# Supplementary Note: Sequence changes in a 78-residue minibinder against a C-GCAxxG-C-C family protein

## Target, site and parent sequence

The target was a C-GCAxxG-C-C family (seleno)protein from *Methanobrevibacter*; the sequence used may be one domain of it.

Target sequence: MGKIDSKQLTDKIQNYRDNGKSCSQSVLTGICTTVDCKLSEEELLSLGKGFSGGIGGTFDEGTCGALTGAIIALGLIYPNDPKMNVALSKQLLKFFQDEFTTLQCGKLTHNGEDKTICDPCCAFIGEKFAQLYNEL

The site is mostly helical. It comprises target residues Gln14, Asp18 and Asn19, then Glu99 and Phe100, and then a stretch running from Thr116 in a loop through Ile117, Asp119, Pro120, Ala123, Phe124 and Glu127. It therefore offers a greasy, partly aromatic surface edged with acidic groups. No laboratory measurements were used: the structures and the binding outcomes alike are computational predictions.

The binder was a minibinder with three helices.

Starting binder sequence: SMLRYMKRYYVERLRSLLEALAAHGVVSPERRAGEAFLARLRLAGKANGDGLTAAEFRELVARTKENAAILRDWRRSQ

Structure prediction before any mutation:
């Protein structure tokens, strides 16, 4: 498998954000249209939607969609390698916690009142995904 | 830290937005204000977003949002 360009991936993710897609939709779809997955863009956008605003648009205790979108992507990329899936998910979690301290959408966004961190979170996960993917 | 990554993210995003607007020939006071703001940060040694005050960070986010909206609207009109 070829290496991916971190800048191109984060730009693609941001383009989804600019067009009104959630953090989870943007990260999942950006990754899975960069690393050739079996699902269509429409299917990927649908698959990520429930993890919007953390979970279900609540902007509360649900995990940041940037992270959950990437976790779903790993499942699609490594459907027959559960050890790889879990190991990479754990590494993404650690990167995210080290940088942002909390996973909770509500804490990151002040219960949806300040979403300035959301695009940074998506870009961060895109960068770390590309880093991990390219090191394999 | 969280805030350092956010500052660096938004500087790079604003720079990329302004470059795209320029490449498409989109002229606006928002683009000019964003370019002037980044020039002021560069002259102050803050080109990568390190050392931004809270007021500077708020302006950075506002300039980014307004230029993102201009590029999005321009693309939809094409």
């Amino acid at each position: 498998m070829g290496k991916i360009d971190s800048k191109q991936l984060t730009d693609k993710i941001q383009n989804y954000r600019d067009n009104g897609k959630s953090c989870s939709q943007s990260v999942l779809t950006g990754i899975c249209t960069t690393v050739d997955c079996k699902l269509s863009e429409e299917e990927l956008l649908s698959l990520g939607k429930g993890f919007s605003g953390g979970i279900g648009g609540t902007f509360d205790e649900g995990t940041c969609g940037a992270l959950t979108g990437a976790i779903i992507a790993l499942g699609l990329i490594y459907p027959n390698d559960p050890k790889m899936n879990v190991a990479l998910s754990k590494q993404l979690l650690k990167f995210f916690q080290d940088e942002f301290t909390t996973l909770q959408c509500g804490k990151l966004t002040h219960n949806g009142e300040d979403k300035t961190i959301c695009d940074p979170c998506c870009a961060f996960i895109g960068e770390k995904f590309a880093q991990l993917y390219n090191e394999l | 830290s969280m805030l350092r990554y956010m500052k660096r993210y938004y500087v790079e995003r604003l720079r990329s937005l302004l470059e795209a607007l320029a490449a498409h020939g989109v002229v606006s006071p928002e683009r000019r204000a964003g370019e002037a703001f980044l020039a002021r940060l560069r002259l102050a040694g803050k080109a990568n977003g390190d050392g931004l005050t809270a007021a500077e960070f708020r302006e950075l986010v506002a300039r980014t949002k307004e230029n993102a909206a201009i590029l999005r609207d321009w693309r939809r009109s094409q």

In the starting model, binder helix 1 supplied most of the interface. The Met2 backbone hydrogen-bonded to the backbone of Glu99, while its side chain lay against Phe100 and Ile117. Tyr5 covered Glu99, Pro120, Phe124 and Glu127, with hydrogen bonds to the Phe124 backbone and to Glu127. Met6 sat on Thr116, Ile117 and Pro120. Tyr9 and Tyr10 flanked Pro120, and Arg13 formed a salt bridge with Asp18. From helix 3, Val61 touched Thr116.

Each mutant below was compared with the parent sequence, meaning the best design reached by that point.

## Y10L + R76H

Once Y10L + R76H was in the sequence, affinity was predicted to be lower, and the parent sequence was retained. Binder Tyr10, on helix 1, had used its side chain to hydrogen-bond to the Thr116 backbone and had rested against Thr116 and Pro120. Leu10 kept only the Pro120 contact. Arg76, on helix 3, had grazed Asn19, and His76 made no lasting contact. Elsewhere, Met2 lost its backbone hydrogen bond with Glu99 and its contacts with Phe100 and Ile117, while Tyr5 gained Ala123. Leucine has no hydroxyl group, which probably explains the lost hydrogen bond at position 10, but the two swaps were not separated here.

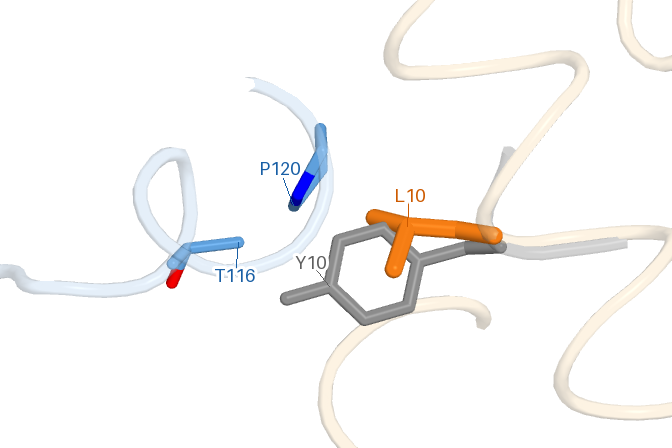
Close-up of Y10L, with the old side chain in gray, the new one in orange and target residues Thr116 and Pro120 in blue. Throughout, dashed lines are the polar contacts of just the one model drawn; the discussion ignores those that don't recur across predictions.

## Y10V + E12D

The short version for Y10V + E12D: likely much worse binding. The parent sequence stayed in place. Tyr10 again gave up its place beside Thr116 and Pro120, and Glu12, also on helix 1, had only brushed target Lys7. The model did not settle on a reliable arrangement for this mutant, so no new contacts can be described. Valine is small and nonpolar, and probably could replace neither the ring nor the hydrogen bond of tyrosine. E12D preserved the negative charge, but its share of the result is unknown.

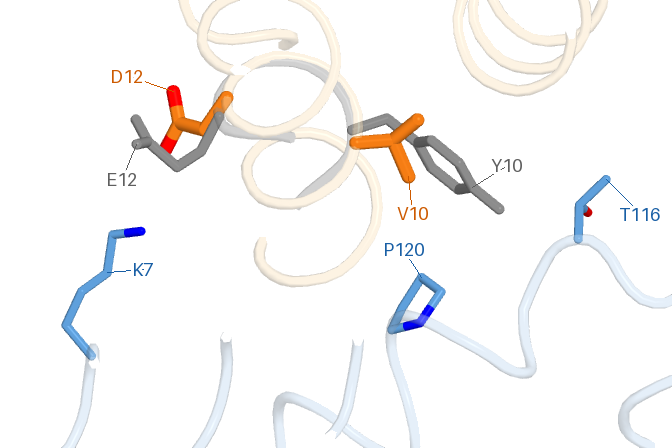
Close-up of Y10V + E12D, with target residues Lys7, Thr116 and Pro120.

## R76T

By the model's reckoning, the R76T mutant was about as good a binder as the parent sequence, which was left unchanged. Arg76 lies near the end of helix 3, where it had made only slight contact with target Asn19. Thr76 made no steady contact at all. The arginine was probably contributing little, since losing its charge and length had no clear predicted cost.

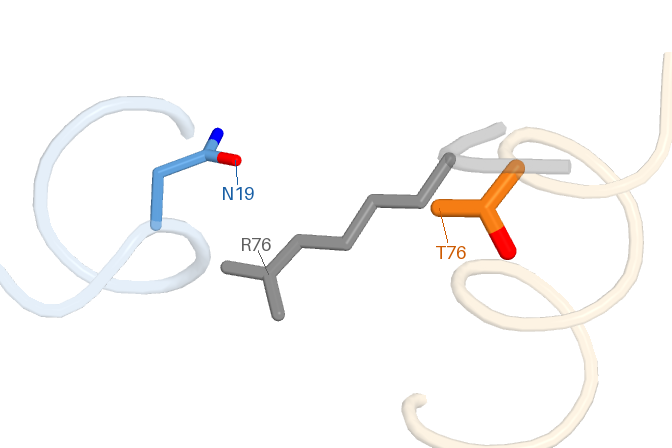
Close-up of R76T, with target residue Asn19.

## Y10N

Engagement of the target by the Y10N mutant waned sharply in the prediction, and the swap was not carried forward. This was a single change at position 10, where Tyr10 bonded to the Thr116 backbone and covered Thr116 and Pro120. With Asn10 the model gave no dependable pose. Asparagine is polar and can hydrogen-bond, but it has no aromatic ring, so polarity alone was probably not enough at this position.

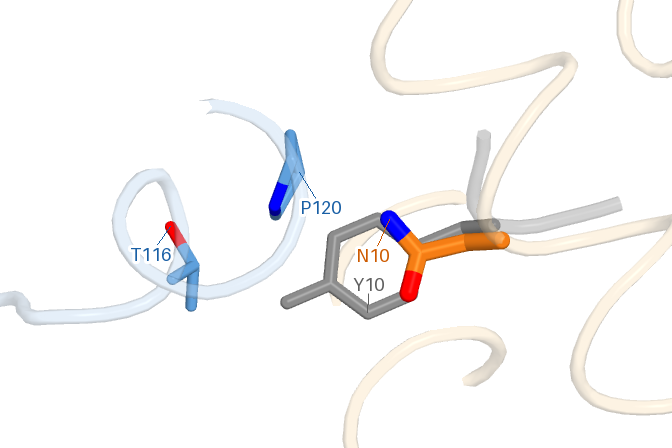
Close-up of Y10N, with target residues Thr116 and Pro120.

## Y9S

Upon Y9S, the complex with the target was predicted to form far less readily, and the parent sequence was kept. Tyr9, on helix 1, had hydrogen-bonded to Gln14 and lain across Asp119, Pro120 and Ala123. No trustworthy placement emerged for the Ser9 mutant. Serine retains a hydroxyl group but is much smaller and has no ring, so the loss of aromatic surface is a likely reason.

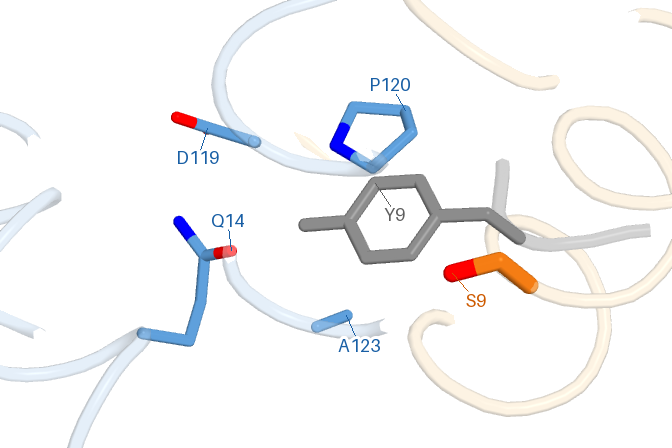
Close-up of Y9S, with target residues Gln14, Asp119, Pro120 and Ala123.

## M2A

Once M2A was in the sequence, affinity was predicted to be much higher, and the mutant became the new parent sequence. Residue 2 sits at the start of helix 1. Ala2 kept the backbone hydrogen bond with Glu99, which does not depend on the side chain, and it still touched Phe100. Contact with Ile117 was lost. On helix 3, binder Phe57 gained a contact with Thr116. One contact lost and one gained do not account for so large a predicted improvement; the most that can be said is that a small side chain was well accepted here.

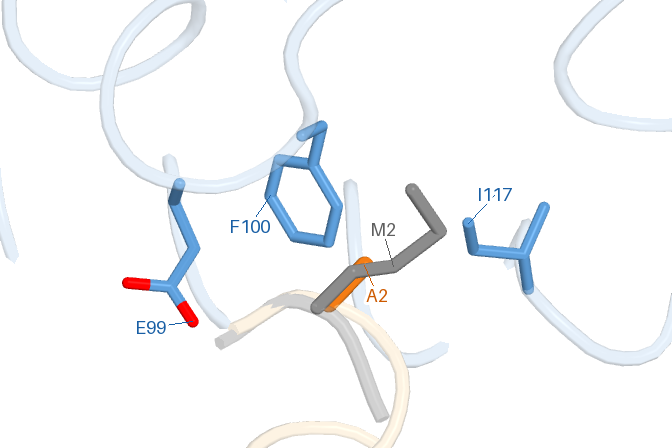
Close-up of M2A, with target residues Glu99, Phe100 and Ile117.

## R13W

The short version for R13W: likely much worse binding. The parent sequence, now carrying Ala2, was retained. Arg13, on helix 1, had rested against Gln14 and formed a salt bridge with Asp18. The Trp13 mutant had no well-defined pose. Tryptophan is uncharged and cannot replace that salt bridge, which is the probable reason for the decline.

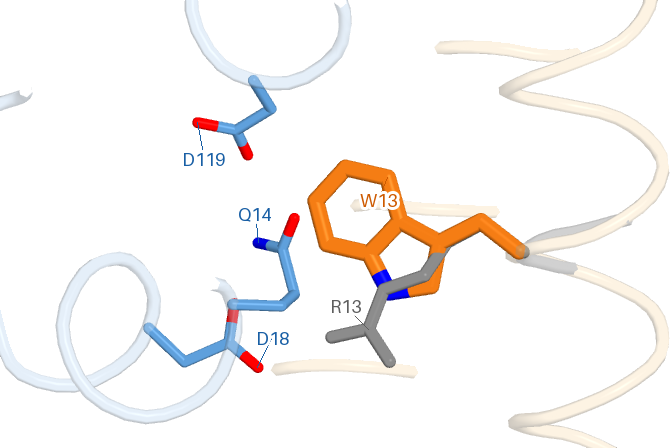
Close-up of R13W, the mutant laid onto the parent pose, with target residues Gln14, Asp18 and Asp119.

## M6W + Y10K

By the model's reckoning, the M6W + Y10K mutant was a far weaker binder than the parent sequence, which was kept. Met6 had occupied the surface formed by Thr116, Ile117 and Pro120, next to the Thr116 and Pro120 contacts of Tyr10. The prediction offered no firm position for either new side chain. Lysine lacks the aromatic ring of tyrosine, which fits the other losses at position 10, but the much bulkier Trp6 may have contributed as well. The pair cannot be divided.

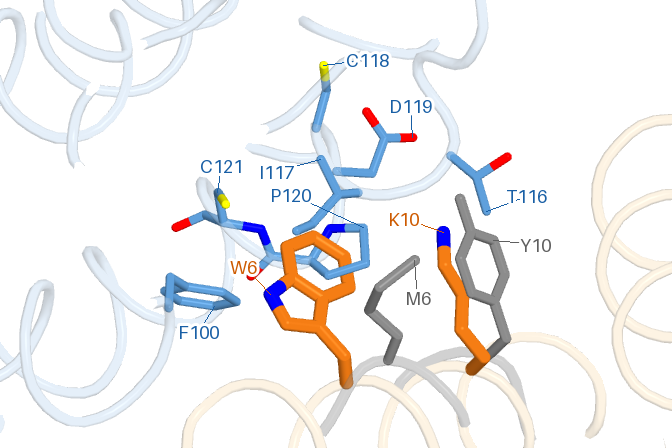
Close-up of M6W + Y10K, the mutant laid onto the parent pose, with target residues including Phe100, Thr116, Ile117, Asp119 and Pro120.

## Y5H

Engagement of the target by the Y5H mutant was predicted to wane strongly, so Tyr5 remained. In the parent sequence, this helix 1 residue touched Pro120 and Phe124 and hydrogen-bonded to both the Phe124 backbone and Glu127. His5 instead lay against Glu99, Phe100 and Phe124, without either hydrogen bond. Phe57 also lost its contact with Thr116. The new ring found greasy neighbors, so the missing polar contacts are the likelier source of the loss.

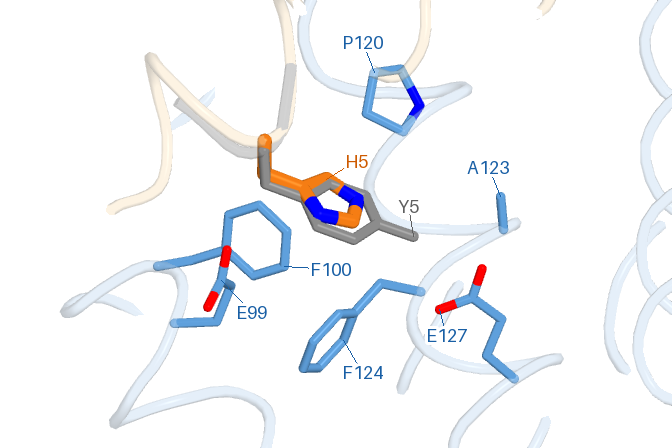
Close-up of Y5H, with target residues Glu99, Phe100, Pro120, Ala123, Phe124 and Glu127.

## Y5F + Y9E

Upon Y5F + Y9E, the complex with the target was predicted to form much less readily, and the parent sequence stood. Tyr5 had provided the hydrogen bonds to the Phe124 backbone and Glu127; Tyr9 had bonded to Gln14 and covered Asp119, Pro120 and Ala123. The model could not place the double mutant with any assurance. Glu9 would bring a negative charge close to Asp119, a plausible source of repulsion. Because Y5F was never tried alone, the cost of removing only the Tyr5 hydroxyl remains open.

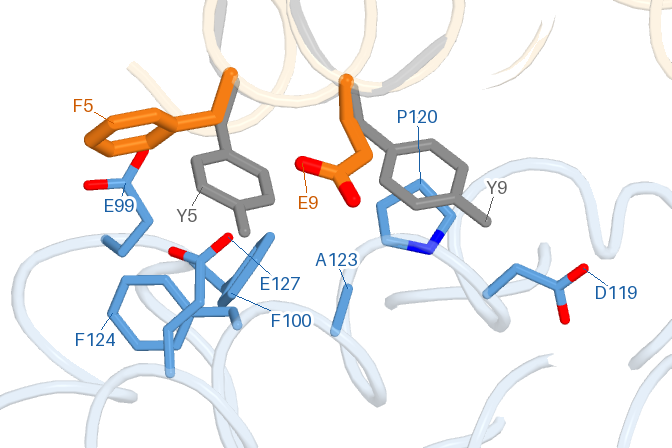
Close-up of Y5F + Y9E, the mutant laid onto the parent pose, with target residues including Glu99, Asp119, Pro120, Phe124 and Glu127.

## Y9F + V27E

Once Y9F + V27E was in the sequence, affinity was predicted to be higher, and both swaps were carried forward into a new parent sequence. Phe9 gave up the hydrogen bond to Gln14 but kept every contact with Asp119, Pro120 and Ala123. Residue 27 lies in a loop and had no steady contact with the target as either valine or glutamate. The aromatic ring probably matters more at position 9 than the hydroxyl group, although the gain belongs to the pair and cannot be assigned to Phe9 alone.

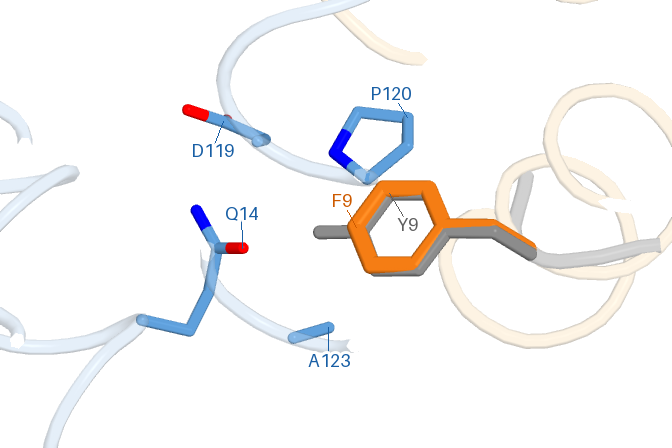
Close-up of Y9F, with target residues Gln14, Asp119, Pro120 and Ala123.

## L41A

The short version for L41A: likely no real change in binding. The swap was not adopted. Leu41 is on helix 2 and had no steady contact with the target, and neither did Ala41. With no direct role at the interface before or after, the flat result is unsurprising.

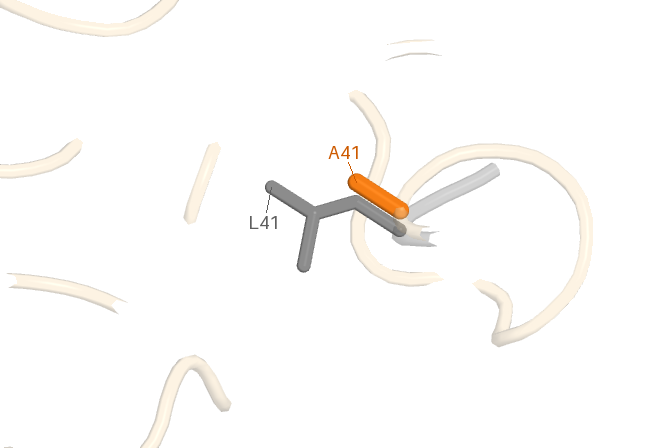
Close-up of L41A, where no target residue is close enough to be drawn.

## R72K

By the model's reckoning, the R72K mutant was about as good a binder as the parent sequence, which was left as it was. Arg72, on helix 3, had only grazed Asp18. Lys72 formed a side-chain hydrogen bond to the Asp18 backbone. Both residues are positively charged and so suit an acidic neighbor, which may be why the added bond made little predicted difference.

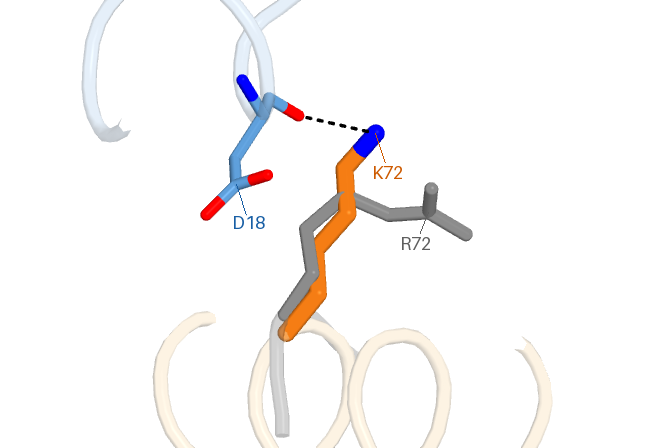
Close-up of R72K, with target residue Asp18.

## A62R

Engagement of the target by the A62R mutant was predicted to persist nearly unchanged, and Ala62 was retained. This helix 3 position had no steady contact with the target, and the long, charged Arg62 found none either. The swap probably had little effect because it fell outside the interface.

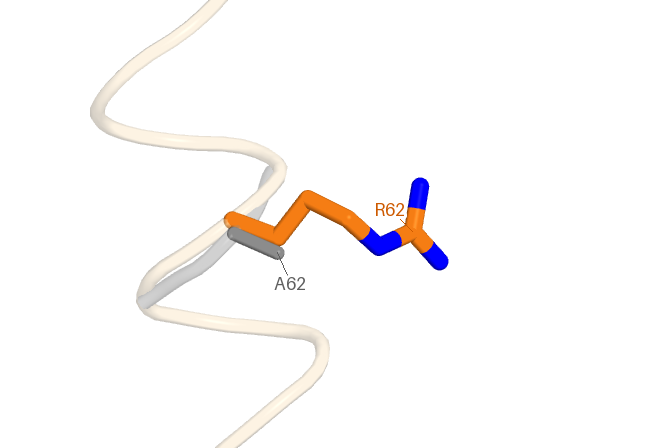
Close-up of A62R, where no target residue is close enough to be drawn.

## F57W + R72N

Upon F57W + R72N, the complex with the target was predicted to form less readily, and neither swap was kept. Phe57, on helix 3, had rested against Thr116, whereas Trp57 only skimmed it. Asn72 made slight contact with Asp18 and Asn19, much as Arg72 had with Asp18. The weakened Thr116 contact is a possible reason, but R72N also removed a positive charge near Asp18, and the two effects were not isolated.

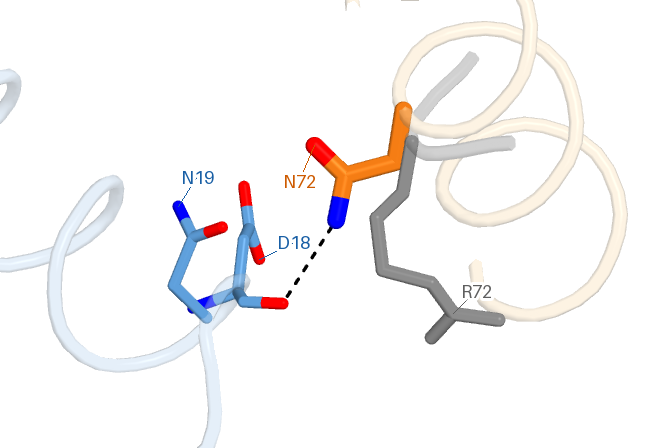
Close-up of R72N, with target residues Asp18 and Asn19.

## R42G + R72K

Once R42G + R72K was in the sequence, affinity was predicted to be about the same, and the parent sequence was retained. Residue 42, on helix 2, had no steady target contact as arginine or as glycine. Lys72 again hydrogen-bonded to the Asp18 backbone and this time also lay against Asp18. As before, exchanging one positive side chain for another probably changed little.

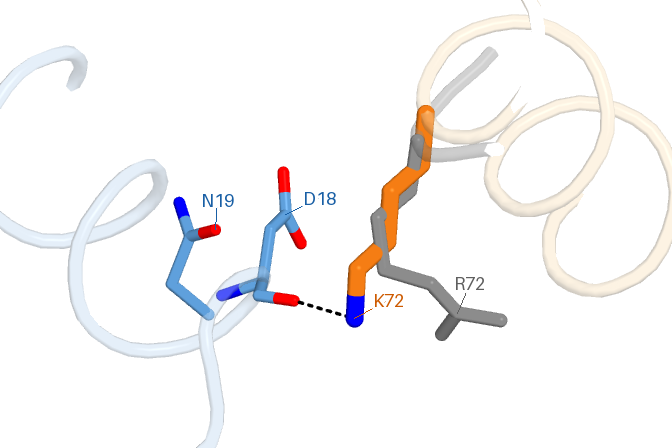
Close-up of R72K, with target residues Asp18 and Asn19.

## S1N + F9Y

The short version for S1N + F9Y: likely worse binding. Both swaps were set aside. Ser1, in the loop before helix 1, had just met Glu99; Asn1 rested against it and hydrogen-bonded to the Asp98 backbone. Tyr9 regained the bond to Gln14 and kept Asp119, Pro120 and Ala123. The mutant thus gained contacts yet was predicted to bind less well, and the contacts do not explain why. The result agrees with a preference for Phe9, but S1N may be responsible.

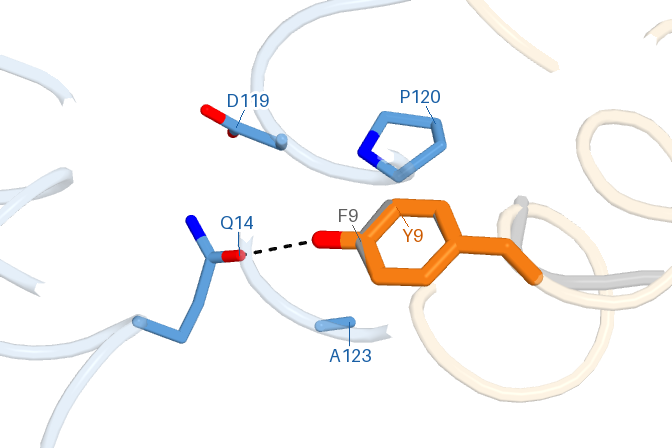
Close-up of F9Y, with target residues Gln14, Asp119, Pro120 and Ala123.

## Best design

The best design overall was the parent sequence carrying M2A, Y9F and V27E, predicted to bind far better than the starting sequence.

Final binder sequence: SALRYMKRFYVERLRSLLEALAAHGVESPERRAGEAFLARLRLAGKANGDGLTAAEFRELVARTKENAAILRDWRRSQ

Its modelled interface was confident. Ala2, Tyr5, Met6, Phe9, Tyr10 and Arg13 line helix 1, while Phe57 and Val61 reach Thr116 from helix 3.

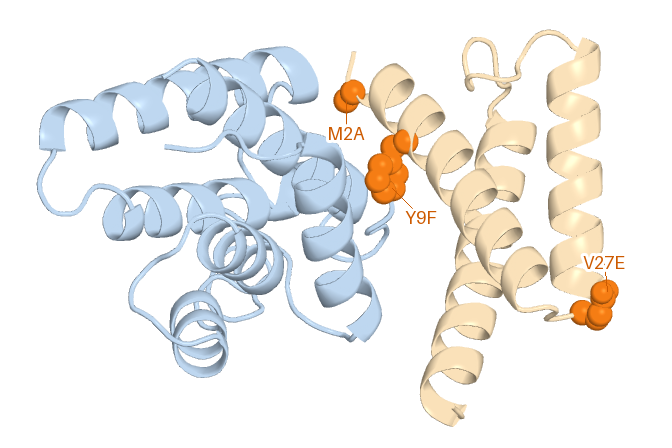
The whole final complex, with the target in pale blue, the binder in pale orange and the side chains that differ from the start as orange spheres.

## What this target wants from a binder

The predictions favor a helix that lays aromatic side chains along the target's Thr116 to Glu127 stretch and places a positive charge by Asp18. Position 10 favors tyrosine, which combines a ring with a hydrogen bond to the Thr116 backbone: leucine, valine, asparagine and lysine all accompanied losses, and asparagine did so alone. Position 9 favors an aromatic residue. Serine was poor by itself, and phenylalanine looks preferable to tyrosine, though both comparisons between them included a second swap.

Position 5 favors tyrosine with its hydrogen bonds to the Phe124 backbone and Glu127; histidine was a poor substitute, and phenylalanine remains unresolved. Position 13 favors arginine for its salt bridge with Asp18, with tryptophan the only alternative tried. Position 2 favors a small alanine over methionine, for reasons the contacts do not reveal.

The evidence is thinner for Met6 and Phe57, whose replacements were tested only alongside other swaps, and Val61 was never changed. Positions 41, 62 and 76 tolerated single swaps, and arginine and lysine were interchangeable at 72. The predictions advise against small or charged residues at position 9, against giving up the tyrosine at position 10, and against judging a swap by its number of contacts alone.